The nanobody covers a patch of helices and adjoining loops on helix-turn-helix domain protein 2 from Achromobacter, where nonpolar side chains lie between basic and acidic ones.

Target sequence: MPPETKKRLELFAGRLRAARKGRGWTQARLATVASLGISTVRAIEHGEPSTSIGSYLAVLWALDLDSGIDQLVPADLAAASIGSTPIDTNF

Starting nanobody: QVQLVESGGGLVQAGGSLRLSCAASGIIVSIARMAWYRQDPGKQRALVARISAVDSTIYDDSVKGRFTISRDNAKNTVHLQMNSLKPEDTAVYYCNAKPYSAKQDYWGQGTQVTVSS

The predicted pose of the binder on its target:
Amino acid sequence: MPPETKKRLELFAGRLRAARKGRGWTQARLATVASLGISTVRAIEHGEPSTSIGSYLAVLWALDLDSGIDQLVPADLAAASIGSTPIDTNF
Amino acid sequence: QVQLVESGGGLVQAGGSLRLSCAASGIIVSIARMAWYRQDPGKQRALVARISAVDSTIYDDSVKGRFTISRDNAKNTVHLQMNSLKPEDTAVYYCNAKPYSAKQDYWGQGTQVTVSS
């Protein structure tokens, strides 16, 4: 994993931890609400890249933040038109 | 077995108030997304208000400032306080529960709210 991408994940995980703590929740309560094991919640809050995206989304759902994923890959055809020239076949 | 039982509907004059209650069993309201929906004859159910496990709320624009969703975790009950009622608020109101682990939503049987002019 590139170092800059890893750093982005660690900062994101730190914000998840801050959001939980700001609500006065324990890791155990977050685990219960998200239907996760507590070790999975701990891994997420440390930015473990091997933890599934589904588990990260469960934490976001429990914190009422999962709708934010809708902005990561824009569905807007105008944004897609601006952001995509004709498909480049140089893979 | 999950059951949601609504109460508190009825007939009220415009400008009046009602308090809807949803008593839940088989689920824990404090760890679920809880909501009130309304249904008009021949239409799909529409979201009125929703409360998350962290107590953040969403309201339909037509009810903002007039309706308040709340949760009583000790009684495992969700409420909809309906103030400044209008004839347009007349509908069947349904309690809805969405725990994270559920494969489908849970619904109550509905309670009629009728607002006369």

Numbering runs sequentially along each chain, not by an antibody scheme. On the target, Trp25, Val33, Ala34, Ala58, Trp61 and Leu63 supply the nonpolar surface, Arg23 and Arg29 the positive charge, and Asp64 and Asp66 the negative charge. All structures and effects on binding here are computational judgments, with nothing measured. Each round mutates the incumbent, the best nanobody so far, and is compared with it.

## Round 1

Problem: What follows from Arg50Tyr and Ser56Tyr, both in CDR2?

Solution: Predicted affinity falls sharply. In the incumbent, Arg50 forms a salt bridge with the target's Asp64, and Ser56 hydrogen-bonds to the same residue. The variant cannot be placed reliably. Losing a positive charge and crowding Asp64 with aromatic rings may both contribute.

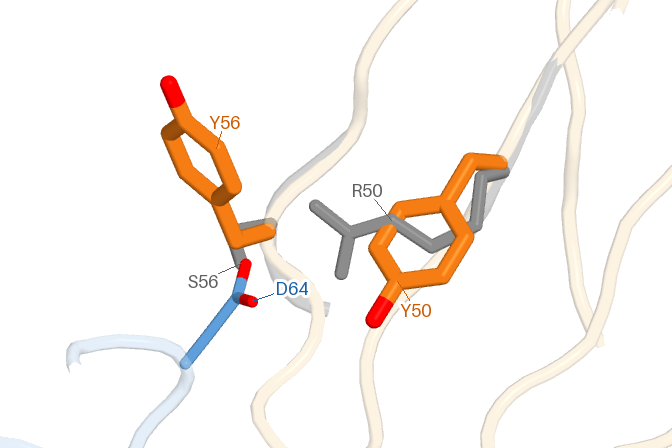
Arg50Tyr and Ser56Tyr near target Asp64, overlaid on the earlier pose, with old side chains gray, new ones orange and target residues blue. Each close-up shows one of several predicted models, with close polar atoms joined by dashes; the text follows the consensus of the predictions, so the two can differ.

## Round 2

Problem: How does the nanobody fare with Arg33Ser in CDR1 and Tyr100Gln in CDR3?

Solution: The calculation strongly disfavors the pair. Arg33 lies against the target's Trp61 and pairs with Asp64 and Asp66, while Tyr100 covers Ala34, Ala58 and Trp61. No dependable binding mode emerges. Serine lacks arginine's reach and charge, and polar glutamine probably suits the nonpolar patch poorly.

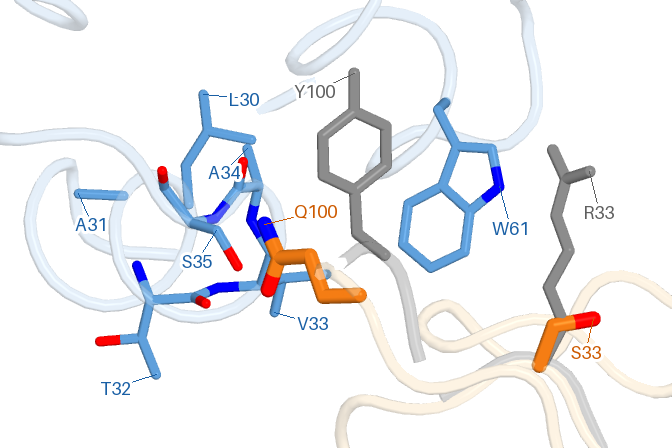
Arg33Ser and Tyr100Gln overlaid on the earlier pose, with target residues including Val33, Ala34 and Trp61.

## Round 3

Problem: What is the effect of Ile31Leu in CDR1 with Ser52Thr in CDR2?

Solution: The pair is predicted to impair binding. Leu31 keeps isoleucine's contact with the target's Val33 and adds Thr32, while Thr52 rests against Asp64 as serine did. The contacts do not explain the decline, but they show that touching more residues need not help.

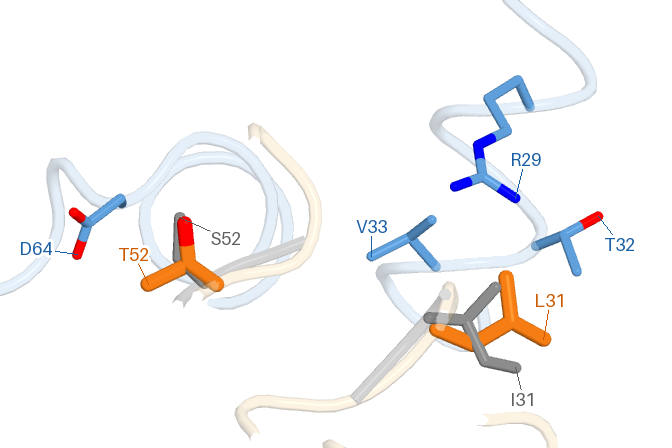
Ile31Leu and Ser52Thr with target Arg29, Thr32, Val33 and Asp64.

## Round 4

Problem: How do Ile31Tyr in CDR1 and Val54Lys in CDR2 affect the design?

Solution: The variant underperforms badly in silico. Ile31 normally meets the target's Val33, and Val54 nestles among Arg23, Trp25 and Leu63, its backbone hydrogen-bonded to Arg23. The variant's placement is uncertain. Tyrosine may be too bulky, or the longer lysine may not fit valine's site.

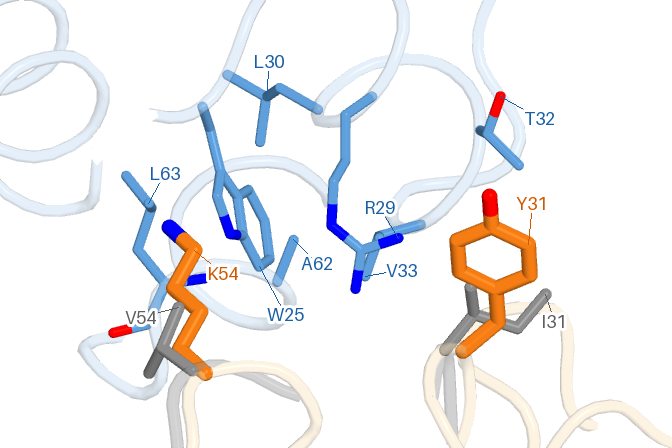
Ile31Tyr and Val54Lys overlaid on the earlier pose, with target residues including Trp25, Val33 and Leu63.

## Round 5

Problem: What happens when Ile31Tyr is paired with Val54Leu instead?

Solution: This combination is also predicted to be highly deleterious. Again no trustworthy complex replaces the incumbent's fit against the target's Val33, Trp25 and Leu63. Leucine is uncharged, so lysine's charge cannot explain both results. The shared Tyr31 could, as could a tight size limit at position 54.

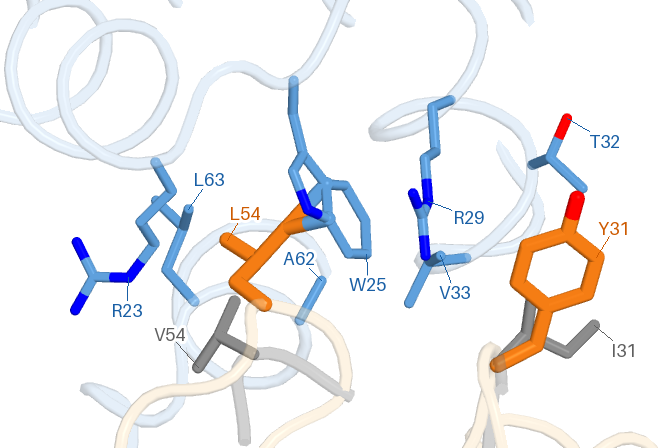
Ile31Tyr and Val54Leu with target residues including Arg23, Trp25, Val33 and Leu63.

## Round 6

Problem: What results from Arg33His in CDR1 together with Arg50His in CDR2?

Solution: Predicted affinity drops steeply. Both arginines pair with the target's Asp64, and Arg33 also reaches Asp66. The variant has no reliable docking arrangement. Histidine is shorter and mostly uncharged at neutral pH, so it probably cannot sustain these salt bridges.

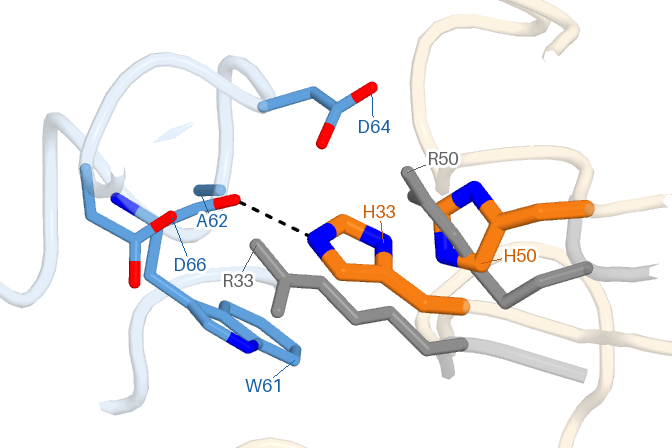
Arg33His and Arg50His with target Trp61, Ala62, Asp64 and Asp66.

## Round 7

Problem: How does the calculation treat Ser56Gly in CDR2 with Ser101Pro in CDR3?

Solution: It disfavors them. Gly56 gives up serine's hydrogen bond to the target's Asp64 and only grazes that residue, although the nanobody's Ser52 gains a hydrogen bond to it. Pro101, like serine, just brushes the target's Ser35. Reduced contact at 56 or altered backbone flexibility in either loop could be responsible.

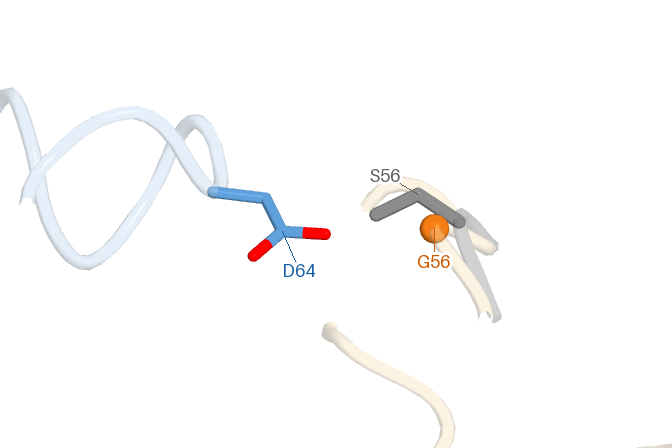
Ser56Gly beside target Asp64.

## Round 8

Problem: What do Ser30Gln and Arg33His, both in CDR1, do to the design?

Solution: They are predicted to impair binding severely. Ser30 hydrogen-bonds through its backbone to the target's Arg29, and Arg33 engages Trp61, Asp64 and Asp66. The variant's position is unresolved. Arg33 is the likelier loss, since its earlier replacements accompany similar collapses, but glutamine's share is unknown.

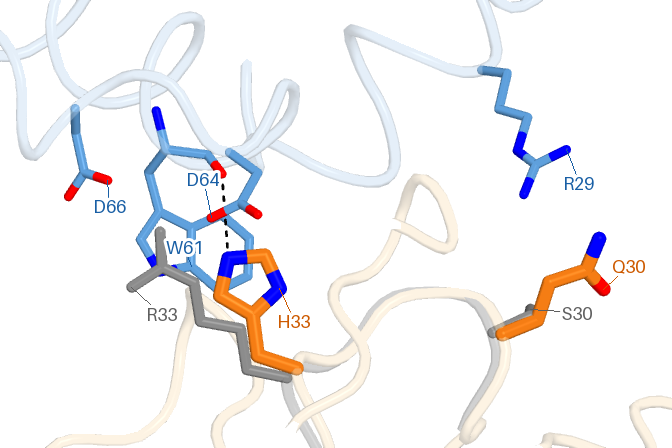
Ser30Gln and Arg33His with target Arg29, Trp61, Asp64 and Asp66.

## Round 9

Problem: What comes of Ser30Asp in CDR1 with Pro99Ile in CDR3?

Solution: Predicted affinity rises, and this variant becomes the incumbent. Asp30 retains the backbone hydrogen bond to the target's Arg29 and adds a salt bridge with it. Ile99 skims Trp61 much as proline did, and the nanobody's Ser52 gains a hydrogen bond to Asp64. The new charge pair is a plausible cause, though replacing proline may also help the loop.

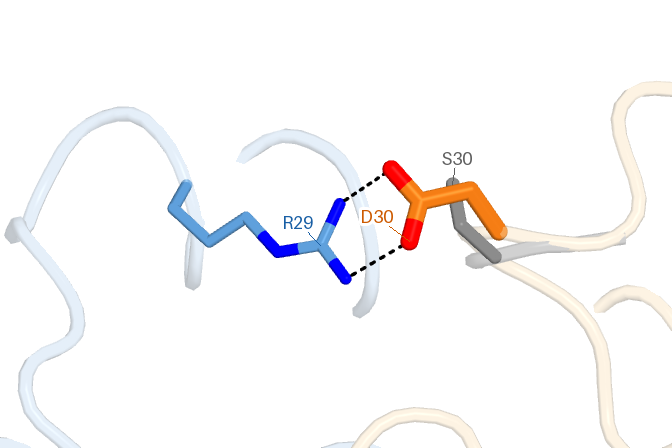
Ser30Asp beside target Arg29.

## Round 10

Problem: How does the new incumbent respond to Arg33Tyr in CDR1 and Val54Tyr in CDR2?

Solution: The variant is heavily disfavored by the calculation. Besides its salt bridges and packing, Arg33 hydrogen-bonds to the backbone of the target's Trp61, while Val54 fits against Arg23, Trp25 and Leu63. With the tyrosines, no convincing complex is found. Lost charge at 33 and excess bulk at 54 are both reasonable explanations.

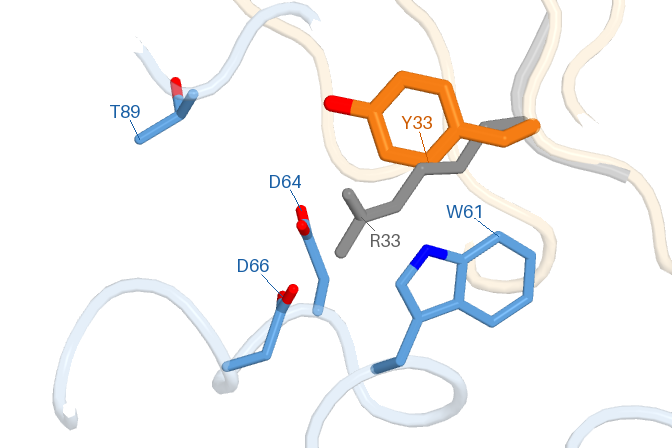
Arg33Tyr overlaid on the earlier pose, with target Trp61, Asp64, Asp66 and Thr89.

## Round 11

Problem: What is the outcome of Ala53Pro in CDR2 with Tyr100Met in CDR3?

Solution: The pair is predicted to improve binding and is carried forward. Pro53 keeps alanine's contact with the target's Trp25 and extends to Val33. Met100 covers Ala34, Ala58 and Trp61, as tyrosine did, and adds Ser35. The nanobody's Ser52 loses its hydrogen bond to Asp64. Proline's ring and methionine's flexible chain may fill the nonpolar surface more closely, but neither can be credited alone.

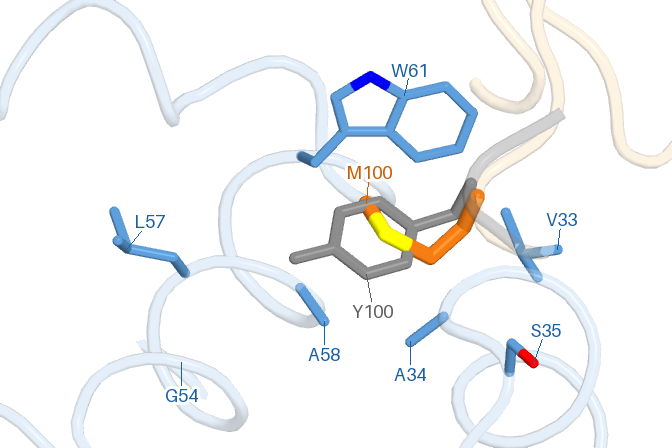
Tyr100Met with target residues including Ala34, Ser35, Ala58 and Trp61.

## Round 12

Problem: How do Gln104Asp and Asp105Pro, neighbors in CDR3, compare with the incumbent?

Solution: They are predicted to be neutral, so the incumbent stays. Neither position makes lasting contact with the target before or after mutation, which probably explains the tolerance.

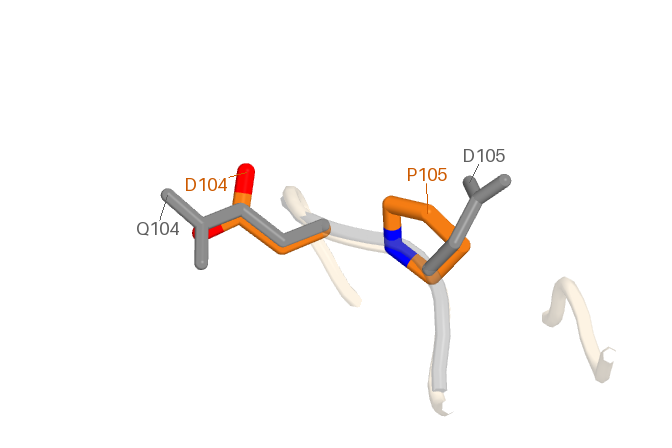
Gln104Asp and Asp105Pro, with no target residue near enough to draw.

## Round 13

Problem: What should be expected of Arg50Val in CDR2 with Ser101Tyr in CDR3?

Solution: Predicted affinity falls. Arginine's salt bridge with the target's Asp64 disappears, and the short, uncharged Val50 makes no consistent contact. Tyr101 remains marginal at Ser35. The missing salt bridge is the visible loss, although tyrosine may contribute.

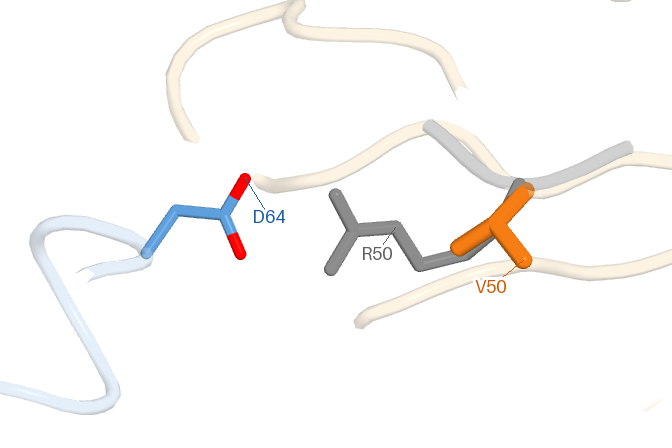
Arg50Val near target Asp64.

## Round 14

Problem: How does the design fare with Ile99Tyr and Ser101Ile in CDR3?

Solution: It underperforms in silico. Position 99 still only brushes the target's Trp61, and position 101 its Ser35, so the contacts offer no explanation. Larger neighbors might disturb the loop that presents Met100.

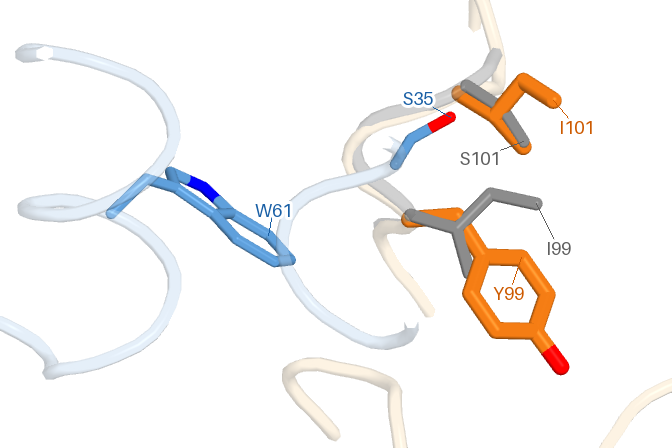
Ile99Tyr and Ser101Ile with target Ser35 and Trp61.

## Round 15

Problem: What effect do Ser52Gln in CDR2 and Ser101Gln in CDR3 have?

Solution: The pair is predicted to be deleterious. Gln52 keeps serine's contact with the target's Asp64 and adds a hydrogen bond, but the nanobody's Arg33 and Arg50 both lose their salt bridges to that aspartate. Gln101 scarcely meets Ser35. The longer side chain at 52 seems to compete with the arginines, trading charge pairs for a neutral interaction.

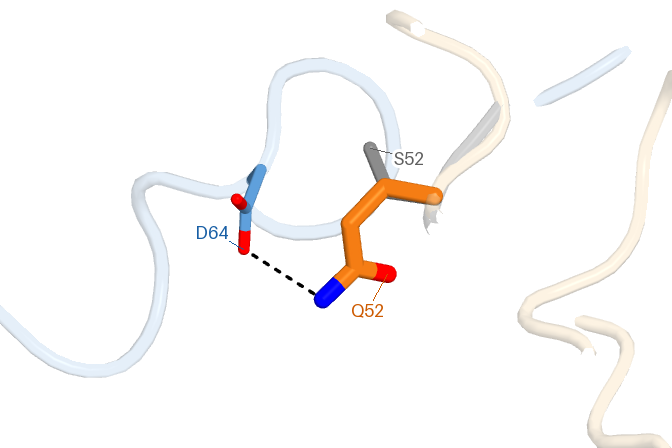
Ser52Gln beside target Asp64.

## Round 16

Problem: What follows from Ser56Ala in CDR2 with Ile99Val in CDR3?

Solution: Predicted affinity is essentially unchanged, and the incumbent is retained. Ala56 rests against the target's Asp64 without serine's hydrogen bond, and Val99 skims Trp61 as isoleucine did. That hydrogen bond therefore appears dispensable, so its loss alone is unlikely to explain round 7.

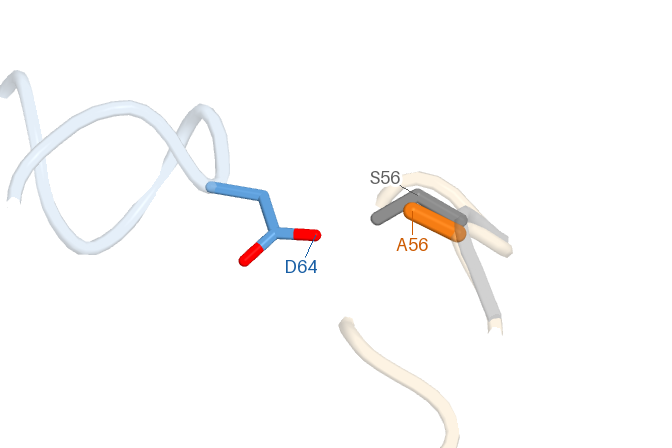
Ser56Ala beside target Asp64.

## The resulting design

The best design overall comes from round 11 and carries Ser30Asp, Ala53Pro, Pro99Ile and Tyr100Met. It far outperforms the starting nanobody in silico, and its interface is modelled with confidence.

Final nanobody: QVQLVESGGGLVQAGGSLRLSCAASGIIVDIARMAWYRQDPGKQRALVARISPVDSTIYDDSVKGRFTISRDNAKNTVHLQMNSLKPEDTAVYYCNAKIMSAKQDYWGQGTQVTVSS

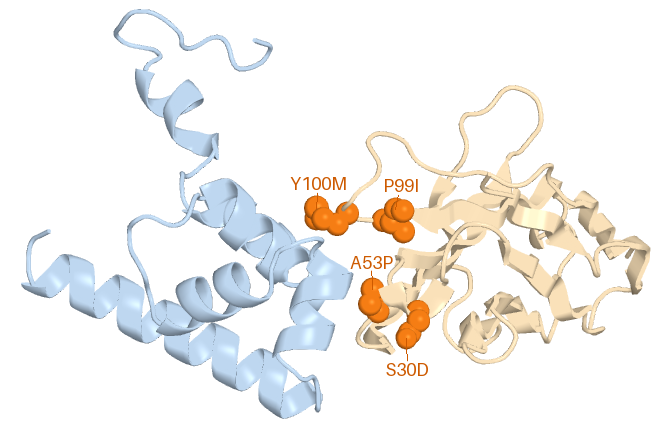
The whole final complex, with the target pale blue, the nanobody pale orange and side chains that differ from the start as orange spheres.

Although mutations are only tested in pairs, the predictions favor complementary charges around a close nonpolar fit. The nanobody's Arg33 and Arg50 supply long, positive side chains for the target's Asp64, with Arg33 also engaging Asp66 and Trp61. An aspartate at nanobody position 30 complements the target's Arg29.

The favored nonpolar side chains are modest in size: Ile31 against the target's Val33, Pro53 against Trp25 and Val33, Val54 among Arg23, Trp25 and Leu63, and Met100 across Ala34, Ser35, Ala58 and Trp61. Beside Asp64, the calculations prefer small residues, serine at nanobody position 52 and serine or alanine at 56.

The predictions argue against replacing either arginine, crowding Asp64, or adding bulk at nanobody positions 31 and 54. Ser101 is also best kept, since every variant that changes it underperforms, though the contacts do not show why.